A single tyrosine, set beside a glutamate in one helix, was the largest aromatic residue at the site considered here on the molybdate transport repressor ModE-like protein from Actinocrispum wychmicini. The rest of the site was mostly helical, mixing aliphatic side chains with polar and basic ones.

The target sequence was: MVERRTKVSARHRHGENVSLRQLEYFVATASHRTITAAARKLGVSQSTLSQQLSELERIVGARLLVRHSGGVTLTEAGRVLAGRAQRVLTEVGHAVLATRAAAHRDPRS

The starting design, an 80-residue helical minibinder, was: SREEAEETILAILLEILEDVENGDNSGAFFWIFVLDQFLKENGVYPELLELVRKSLEDEDEDPKDALKRLIDEFRESIEQ

Folding the sequences together gives this model.
């Protein structure tokens, strides 16, 4: 009985992780102020971008964007996430570059 | 150090070029974003981001050729 409750809990939490792609899509949308413009810059469909942004909001448990006829604006939660997401994405880039630099210095690479 | 920052900038520019060459707009956006943050954090080459943006948005020149020229100019400027 007790062991089965842990299994169910892990399944729920495992399926609700924020992805780096969702953060990138969110940052792009915040920067370009419309779903259409962000989708164009990202090379994805407008429907794909909108779906991923809605999923991000569901996972985070907060509205991040307010959609209106002139485009999108950030909520207060959206502004917080945008600042944090920028740092996360930057650190991913730095990690990739540092790893590639280390591989180039290794004689076995 | 200044030399390490310049090497990092060059690596990022080459990532942007590779993504543009492959038609990977999402990847290019990612590395342009990384470039912007890196330049701000290190307080160097403040005009470089705009030059990259112009290279990609100039409809009179192939973005790949414009970006290659920018990268060559940058590489020459940090080498002697």
């Amino acid at each position: 009985m007790v062991e089965r409750r842990t299994k169910v809990s892990a399944r729920h939490r495992h399926g609700e992780n924020v992805s780096l792609r969702q953060l990138e899509y969110f940052v792009a949308t915040a920067s370009h102020r419309t779903i259409t413009a962000a989708a164009r810059k990202l090379g994805v469909s407008q429907s794909t971008l909108s779906q991923q942004l809605s999923e991000l909001e569901r996972i985070v448990g907060a509205r991040l964007l307010v959609r209106h006829s002139g485009g999108v604006t950030l909520t207060e939660a959206g502004r917080v996430l945008a600042g944090r997401a920028q740092r996360v994405l930057t650190e991913v880039g730095h990690a990739v570059l540092a790893t590639r630099a280390a591989a180039h210095r290794d004689p076995r690479s | 150090s200044r030399e390490e920052a310049e090497e990092t900038i060059l690596a990022i520019l080459l990532e942007i070029l590779e993504d543009v060459e492959n038609g990977d707009n999402s990847g290019a956006f990612f590395w342009i974003f990384v470039l912007d943050q890196f330049l701000k954090e290190n307080g160097v080459y403040p005009e470089l981001l705009e030059l990259v943006r112009k290279s990609l948005e100039d409809e009179d020149e192939d973005p790949k050729d414009a970006l290659k020229r920018l990268i060559d100019e940058f590489r020459e400027s940090i080498e002697q």

Every structure described here, and every gain, loss or tie in binding, was a computational estimate rather than a measurement. Each mutant was built on the best design so far, called the template, and compared with it. The starting design could not be placed on the target with confidence.

The first mutant combined p.Phe33Val and p.Glu41Ser, and it was predicted to be a far better binder than the starting design. A defined complex emerged, with Val33, in the binder's second helix, resting against target Gln86 and Leu89. Binder Ser41, further along that helix, made no lasting contact with the target. The compact valine may have let the helix settle where phenylalanine was too bulky, but the changes were never separated, so losing the glutamate could also have mattered. Both were carried forward as the new template.

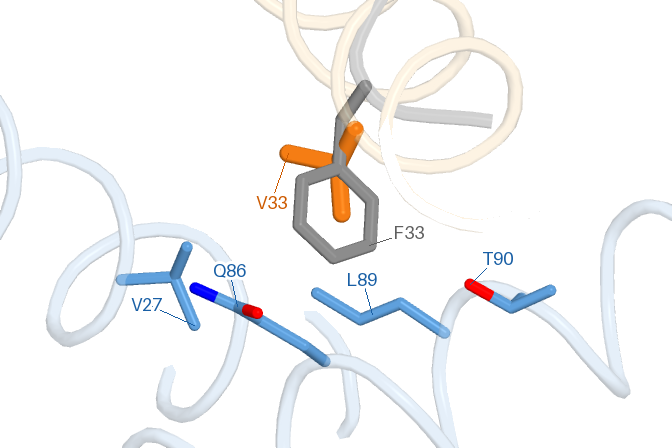
The p.Phe33Val change near target Val27, Gln86, Leu89 and Thr90, with the old side chain in gray, the new one in orange and target residues in blue. Dashes in these pictures mark polar contacts in a single prediction; the text counts only contacts that most of the models share.

Against that template, the mutant with p.Ala11Val and p.Ser26Ala was expected to bind far more weakly. Ala11, in the binder's first helix, had only grazed target Leu97. Ser26, near the start of the second helix, had hydrogen-bonded to target Glu24 and shared a backbone hydrogen bond with target Leu42. The mutant had no reliable placement. Alanine lacks the serine hydroxyl and valine might have crowded Leu97, but neither change could be blamed individually, and both were dropped.

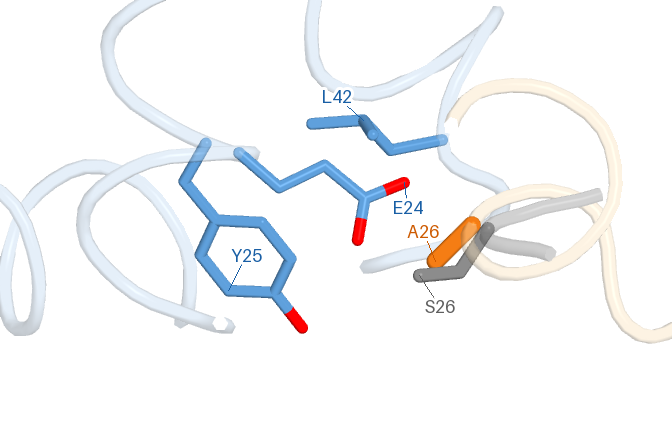
The p.Ser26Ala change near target Glu24, Tyr25 and Leu42.

On its own, p.Phe29Trp sharply lowered the predicted affinity. Phe29, in the binder's second helix, had lain against target Glu24, Val27, Ala28 and Leu42, a largely nonpolar patch well suited to a phenyl ring. With tryptophan the complex became uncertain, perhaps because the larger indole could not occupy the same space. The template was unchanged.

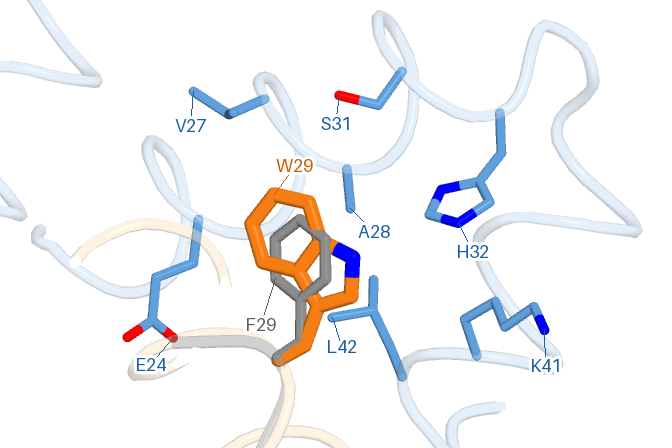
The p.Phe29Trp change among target Glu24, Val27, Ala28, Ser31, His32, Lys41 and Leu42.

The modelling suggested that p.Phe29Arg severely hindered recognition of the target. The same four target residues lost their phenyl partner, and no dependable arrangement took its place. Although arginine could in principle pair with target Glu24, it also brought a long, flexible cation close to target Lys41, which may have been unfavorable. Phenylalanine stayed.

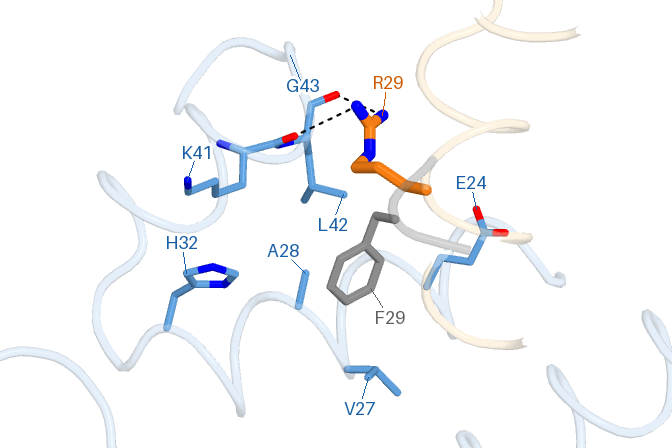
The p.Phe29Arg change among target Glu24, Val27, Ala28, His32, Lys41, Leu42 and Gly43.

Together, p.Val34Ala and p.Glu57Gln badly compromised the computed affinity. Binder Val34 had brushed target Leu89, Thr90, Gly93 and His94, while Glu57, in the binder's third helix, had formed a salt bridge with target Lys41. The mutant could not be docked convincingly. It had given up both a little nonpolar bulk and a complementary charge, and either loss might have been responsible. Neither change was kept.

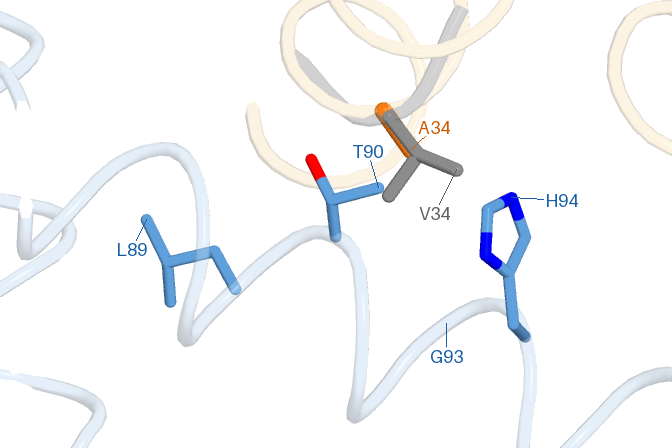
The p.Val34Ala change, laid onto the earlier design's pose, near target Leu89, Thr90, Gly93 and His94.

After p.Ser26Ile and p.Phe29Glu, predicted binding moved neither appreciably up nor down. Binder Ile26 exchanged the serine's hydrogen bonds for packing against target Arg21 and Leu42. Binder Glu29 left most of the phenylalanine's patch and lay against target Lys41 and Leu42, while Val33 picked up target Val27. An acid should be more comfortable than arginine beside a lysine, although no salt bridge appeared, and the new packing may have offset the missing ring. Phe29 was therefore replaceable in at least one context, but the template stood.

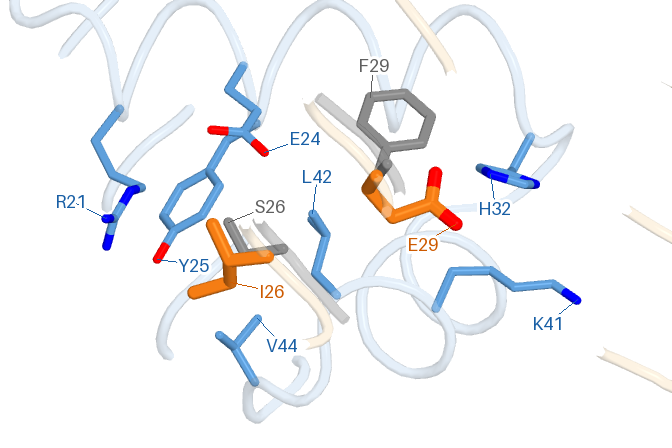
The p.Phe29Glu and p.Ser26Ile changes near target Arg21, Glu24, Tyr25, His32, Lys41, Leu42 and Val44.

The mutant carrying p.Ser26Thr and p.Phe29Ile was predicted to be a far worse binder than the template. The serine's hydrogen bonds and the phenylalanine's packing gave way to an ill-defined complex. Threonine kept a hydroxyl and isoleucine kept a nonpolar surface, so preserving chemical class was evidently not enough. Branching near the backbone was no general explanation, since isoleucine had just been accommodated at binder position 26. The pair was set aside.

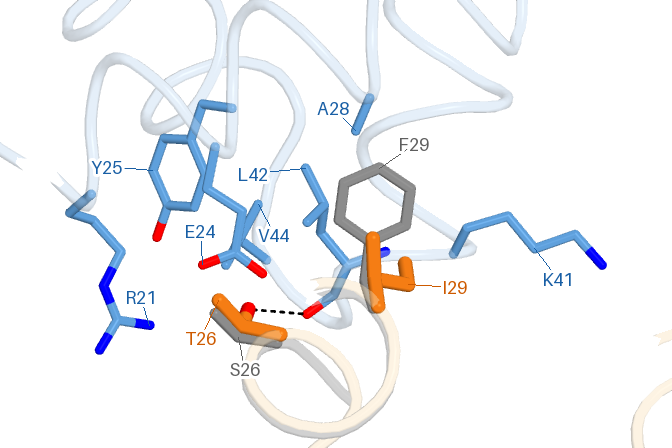
The p.Phe29Ile and p.Ser26Thr changes near target Arg21, Glu24, Tyr25, Ala28, Lys41, Leu42 and Val44.

Compared with the template, the mutant with p.Glu15Pro and p.Glu57Arg was expected to bind more weakly. Glu15, in the binder's first helix, had formed a salt bridge with target Arg100, which proline scarcely reached. Binder Arg57 found no steady partner in place of the bridge to target Lys41. Two ion pairs thus disappeared together, and proline may also have strained the helix. Both glutamates were retained.

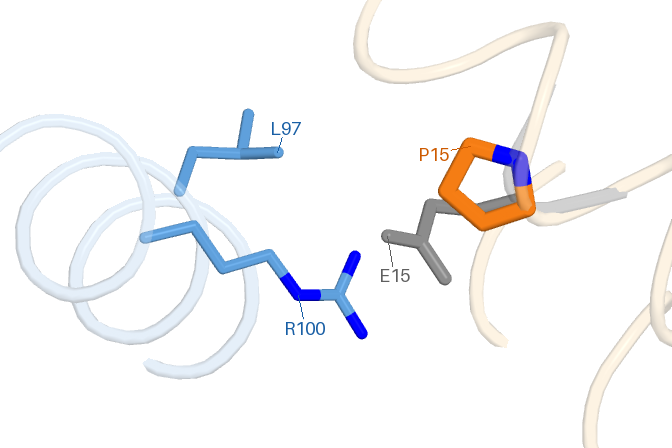
The p.Glu15Pro change near target Leu97 and Arg100.

The single change p.Ser26Glu raised the predicted affinity. In place of the serine's hydrogen bonds to target Glu24 and Leu42, the glutamate formed a salt bridge with target Arg21, hydrogen-bonded to target Tyr25, and packed against Tyr25, Leu42 and Val44. Its length apparently allowed the methylenes to cover nonpolar surface while the carboxylate reached two polar partners. This mutant became the template.

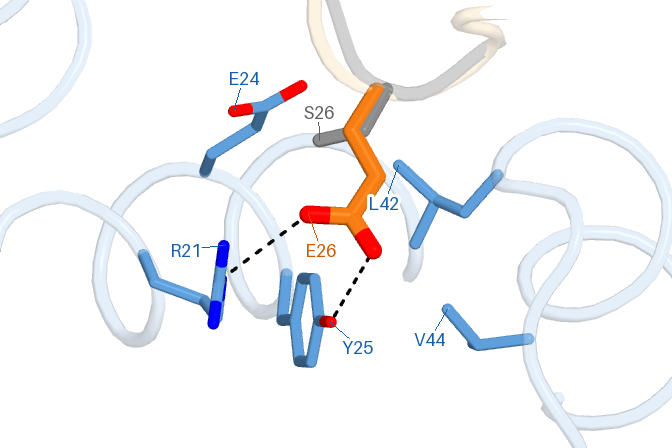
The p.Ser26Glu change among target Arg21, Glu24, Tyr25, Leu42 and Val44.

The calculations suggested that p.Glu15His greatly hindered recognition of the target. Binder Glu15 had still been paired with target Arg100, and with histidine there the complex was no longer well defined. A mostly neutral imidazole cannot replace that ion pair, so this isolated change argued for an acid at position 15. The contacts did not explain why the setback was larger than for the earlier proline-containing mutant, which had a different template. The change was dropped.

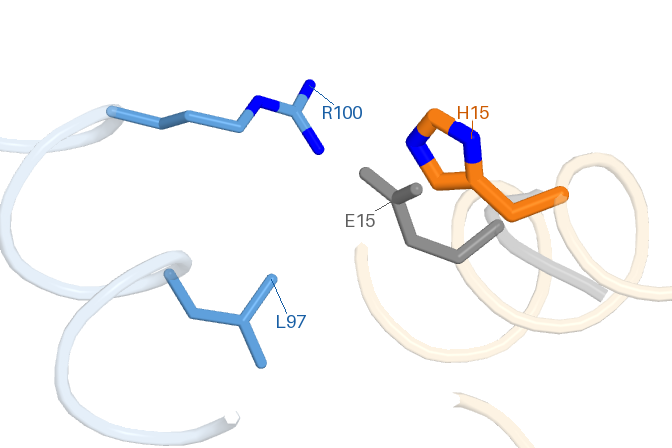
The p.Glu15His change near target Leu97 and Arg100.

The p.Phe38Thr change gave a large boost to the computed affinity. Phe38, in the binder's second helix, had packed against target His94, whereas threonine hydrogen-bonded to it. A small polar side chain probably suited the histidine better and may have eased the seating of the helix. Elsewhere, binder Val33 gained packing against target Gln86, and binder Glu26 came near the like charge of target Glu24, a potential repulsion that did not prevent the gain. Thr38 joined the template.

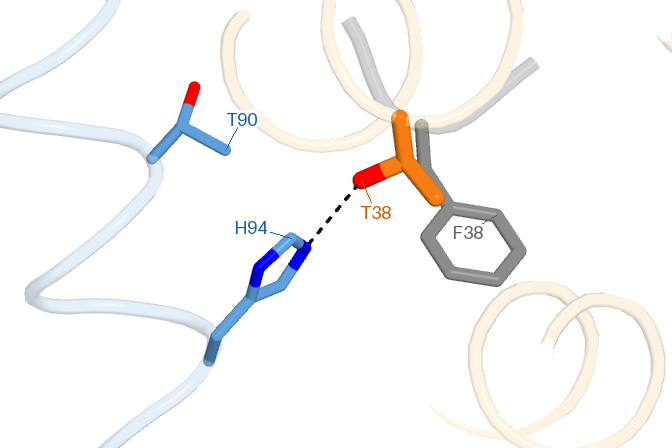
The p.Phe38Thr change near target Thr90 and His94.

With p.Gln37Arg, predicted binding stayed about level with the template. Binder Gln37 had rested on target Thr90, and the longer arginine kept that contact while extending to target Gln86 and Arg87. It also placed its positive charge near that of Arg87, so repulsion may have cancelled the benefit of extra packing. Glutamine was retained.

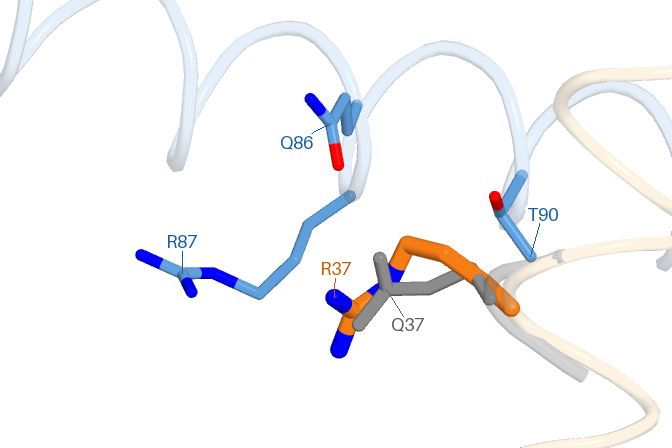
The p.Gln37Arg change near target Gln86, Arg87 and Thr90.

The mutant with p.Asn25Pro and p.Glu76Ala was predicted to be about as good a binder as the template. Binder Asn25 had packed against target Leu42, and proline touched both Leu42 and the adjacent loop residue Gly43. Position 76, in the binder's fourth helix, had no persistent target contact with either side chain. Binder Glu26 no longer sat close to target Glu24, but this brought no evident advantage, and neither change was adopted.

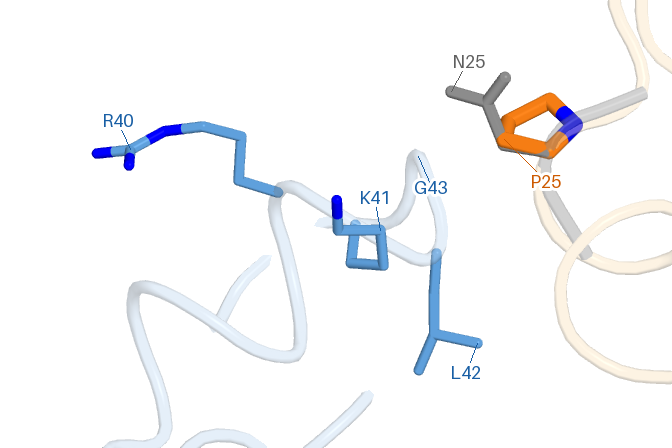
The p.Asn25Pro change near target Arg40, Lys41, Leu42 and Gly43.

Relative to the template, the p.Phe30Val mutant was expected to bind more weakly. Binder Phe30 had packed against target Leu89, Val92 and Gly93 and made a backbone hydrogen bond to target Glu24, bridging two target helices. Valine merely packed against Glu24. It was presumably too short to reach the nonpolar surface where glycine left room for a ring. Phe30 stayed.

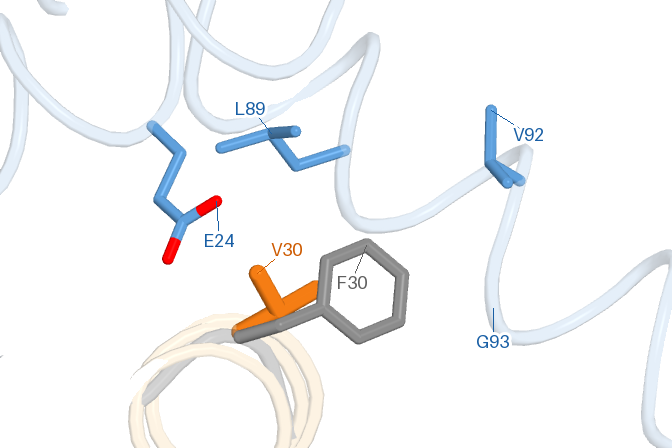
The p.Phe30Val change near target Glu24, Leu89, Val92 and Gly93.

Combining p.Phe29Trp with p.Gln37His lowered the predicted affinity substantially. Binder Trp29 kept target Ala28 and Leu42 but shifted from Glu24 and Val27 toward Ser31 and His32. Binder His37 added target Gln86 and Arg87 to the existing Thr90 contact, while Val33 lost Gln86. Tryptophan was the likelier cause, given its earlier result alone, although histidine was not tested separately. The template was unchanged.

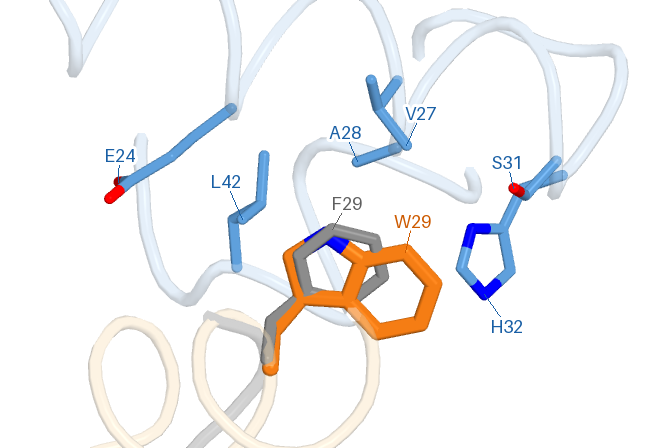
The p.Phe29Trp change among target Glu24, Val27, Ala28, Ser31, His32 and Leu42.

With p.Asn25Pro alone, computed binding showed no clear movement either way. Proline packed against target Leu42 as asparagine had, binder Gln37 gained target Gln86, and binder Glu26 again lost its proximity to target Glu24. Proline is often tolerated at the beginning of a helix, which may explain the indifference. The change was not carried forward.

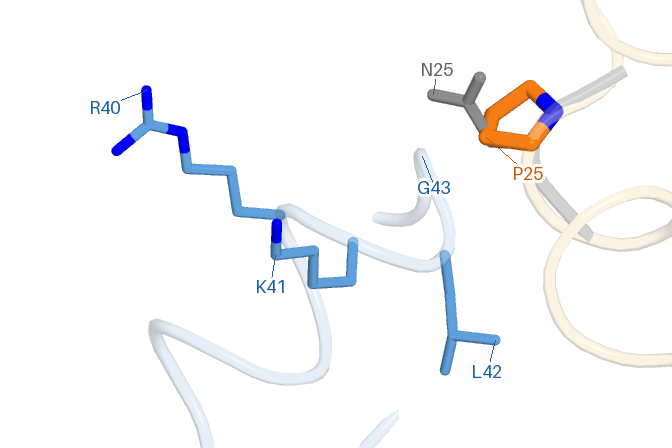
The p.Asn25Pro change beside target Arg40, Lys41, Leu42 and Gly43.

The best design overall carried p.Ser26Glu, p.Phe33Val, p.Phe38Thr and p.Glu41Ser. It had a confidently modelled interface and was predicted to bind far better than the starting design.

Its sequence was: SREEAEETILAILLEILEDVENGDNEGAFFWIVVLDQTLKSNGVYPELLELVRKSLEDEDEDPKDALKRLIDEFRESIEQ

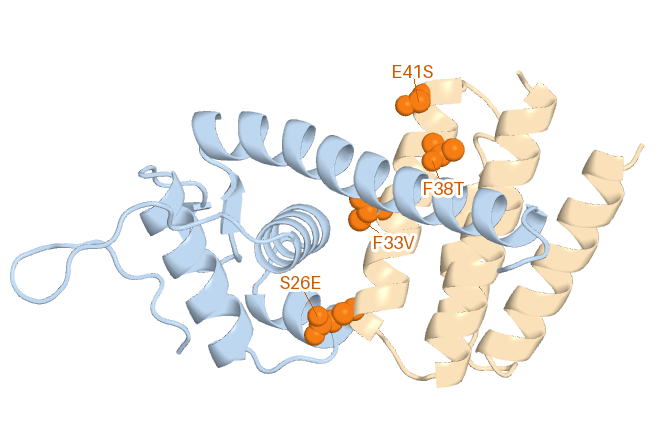
The whole final complex, with the target in pale blue, the binder in pale orange and the side chains that differ from the start as orange spheres.

The predictions favored a binder whose second helix carried most of the interface. At its center they favored phenylalanine at 29, against target Val27, Ala28 and Leu42, and at 30, against target Leu89, Val92 and Gly93. Binder Val33 and Val34 added compact packing, and Trp31, Ala11 and Ile12 covered target Leu97, although none of these five was tested alone. Around this core, the predictions favored glutamate at 26 for target Arg21 and Tyr25, glutamate at 15 for target Arg100, and a small hydrogen-bonding threonine at 38 for target His94. Glutamate at 57, facing target Lys41, also seemed worth keeping, on evidence from paired changes only. Binder positions 25, 37 and 76 showed some latitude. The predictions weighed against tryptophan or arginine at 29, shrinking 30 to valine, keeping a bulky phenyl ring at 38, and removing the acids that met the target's basic residues.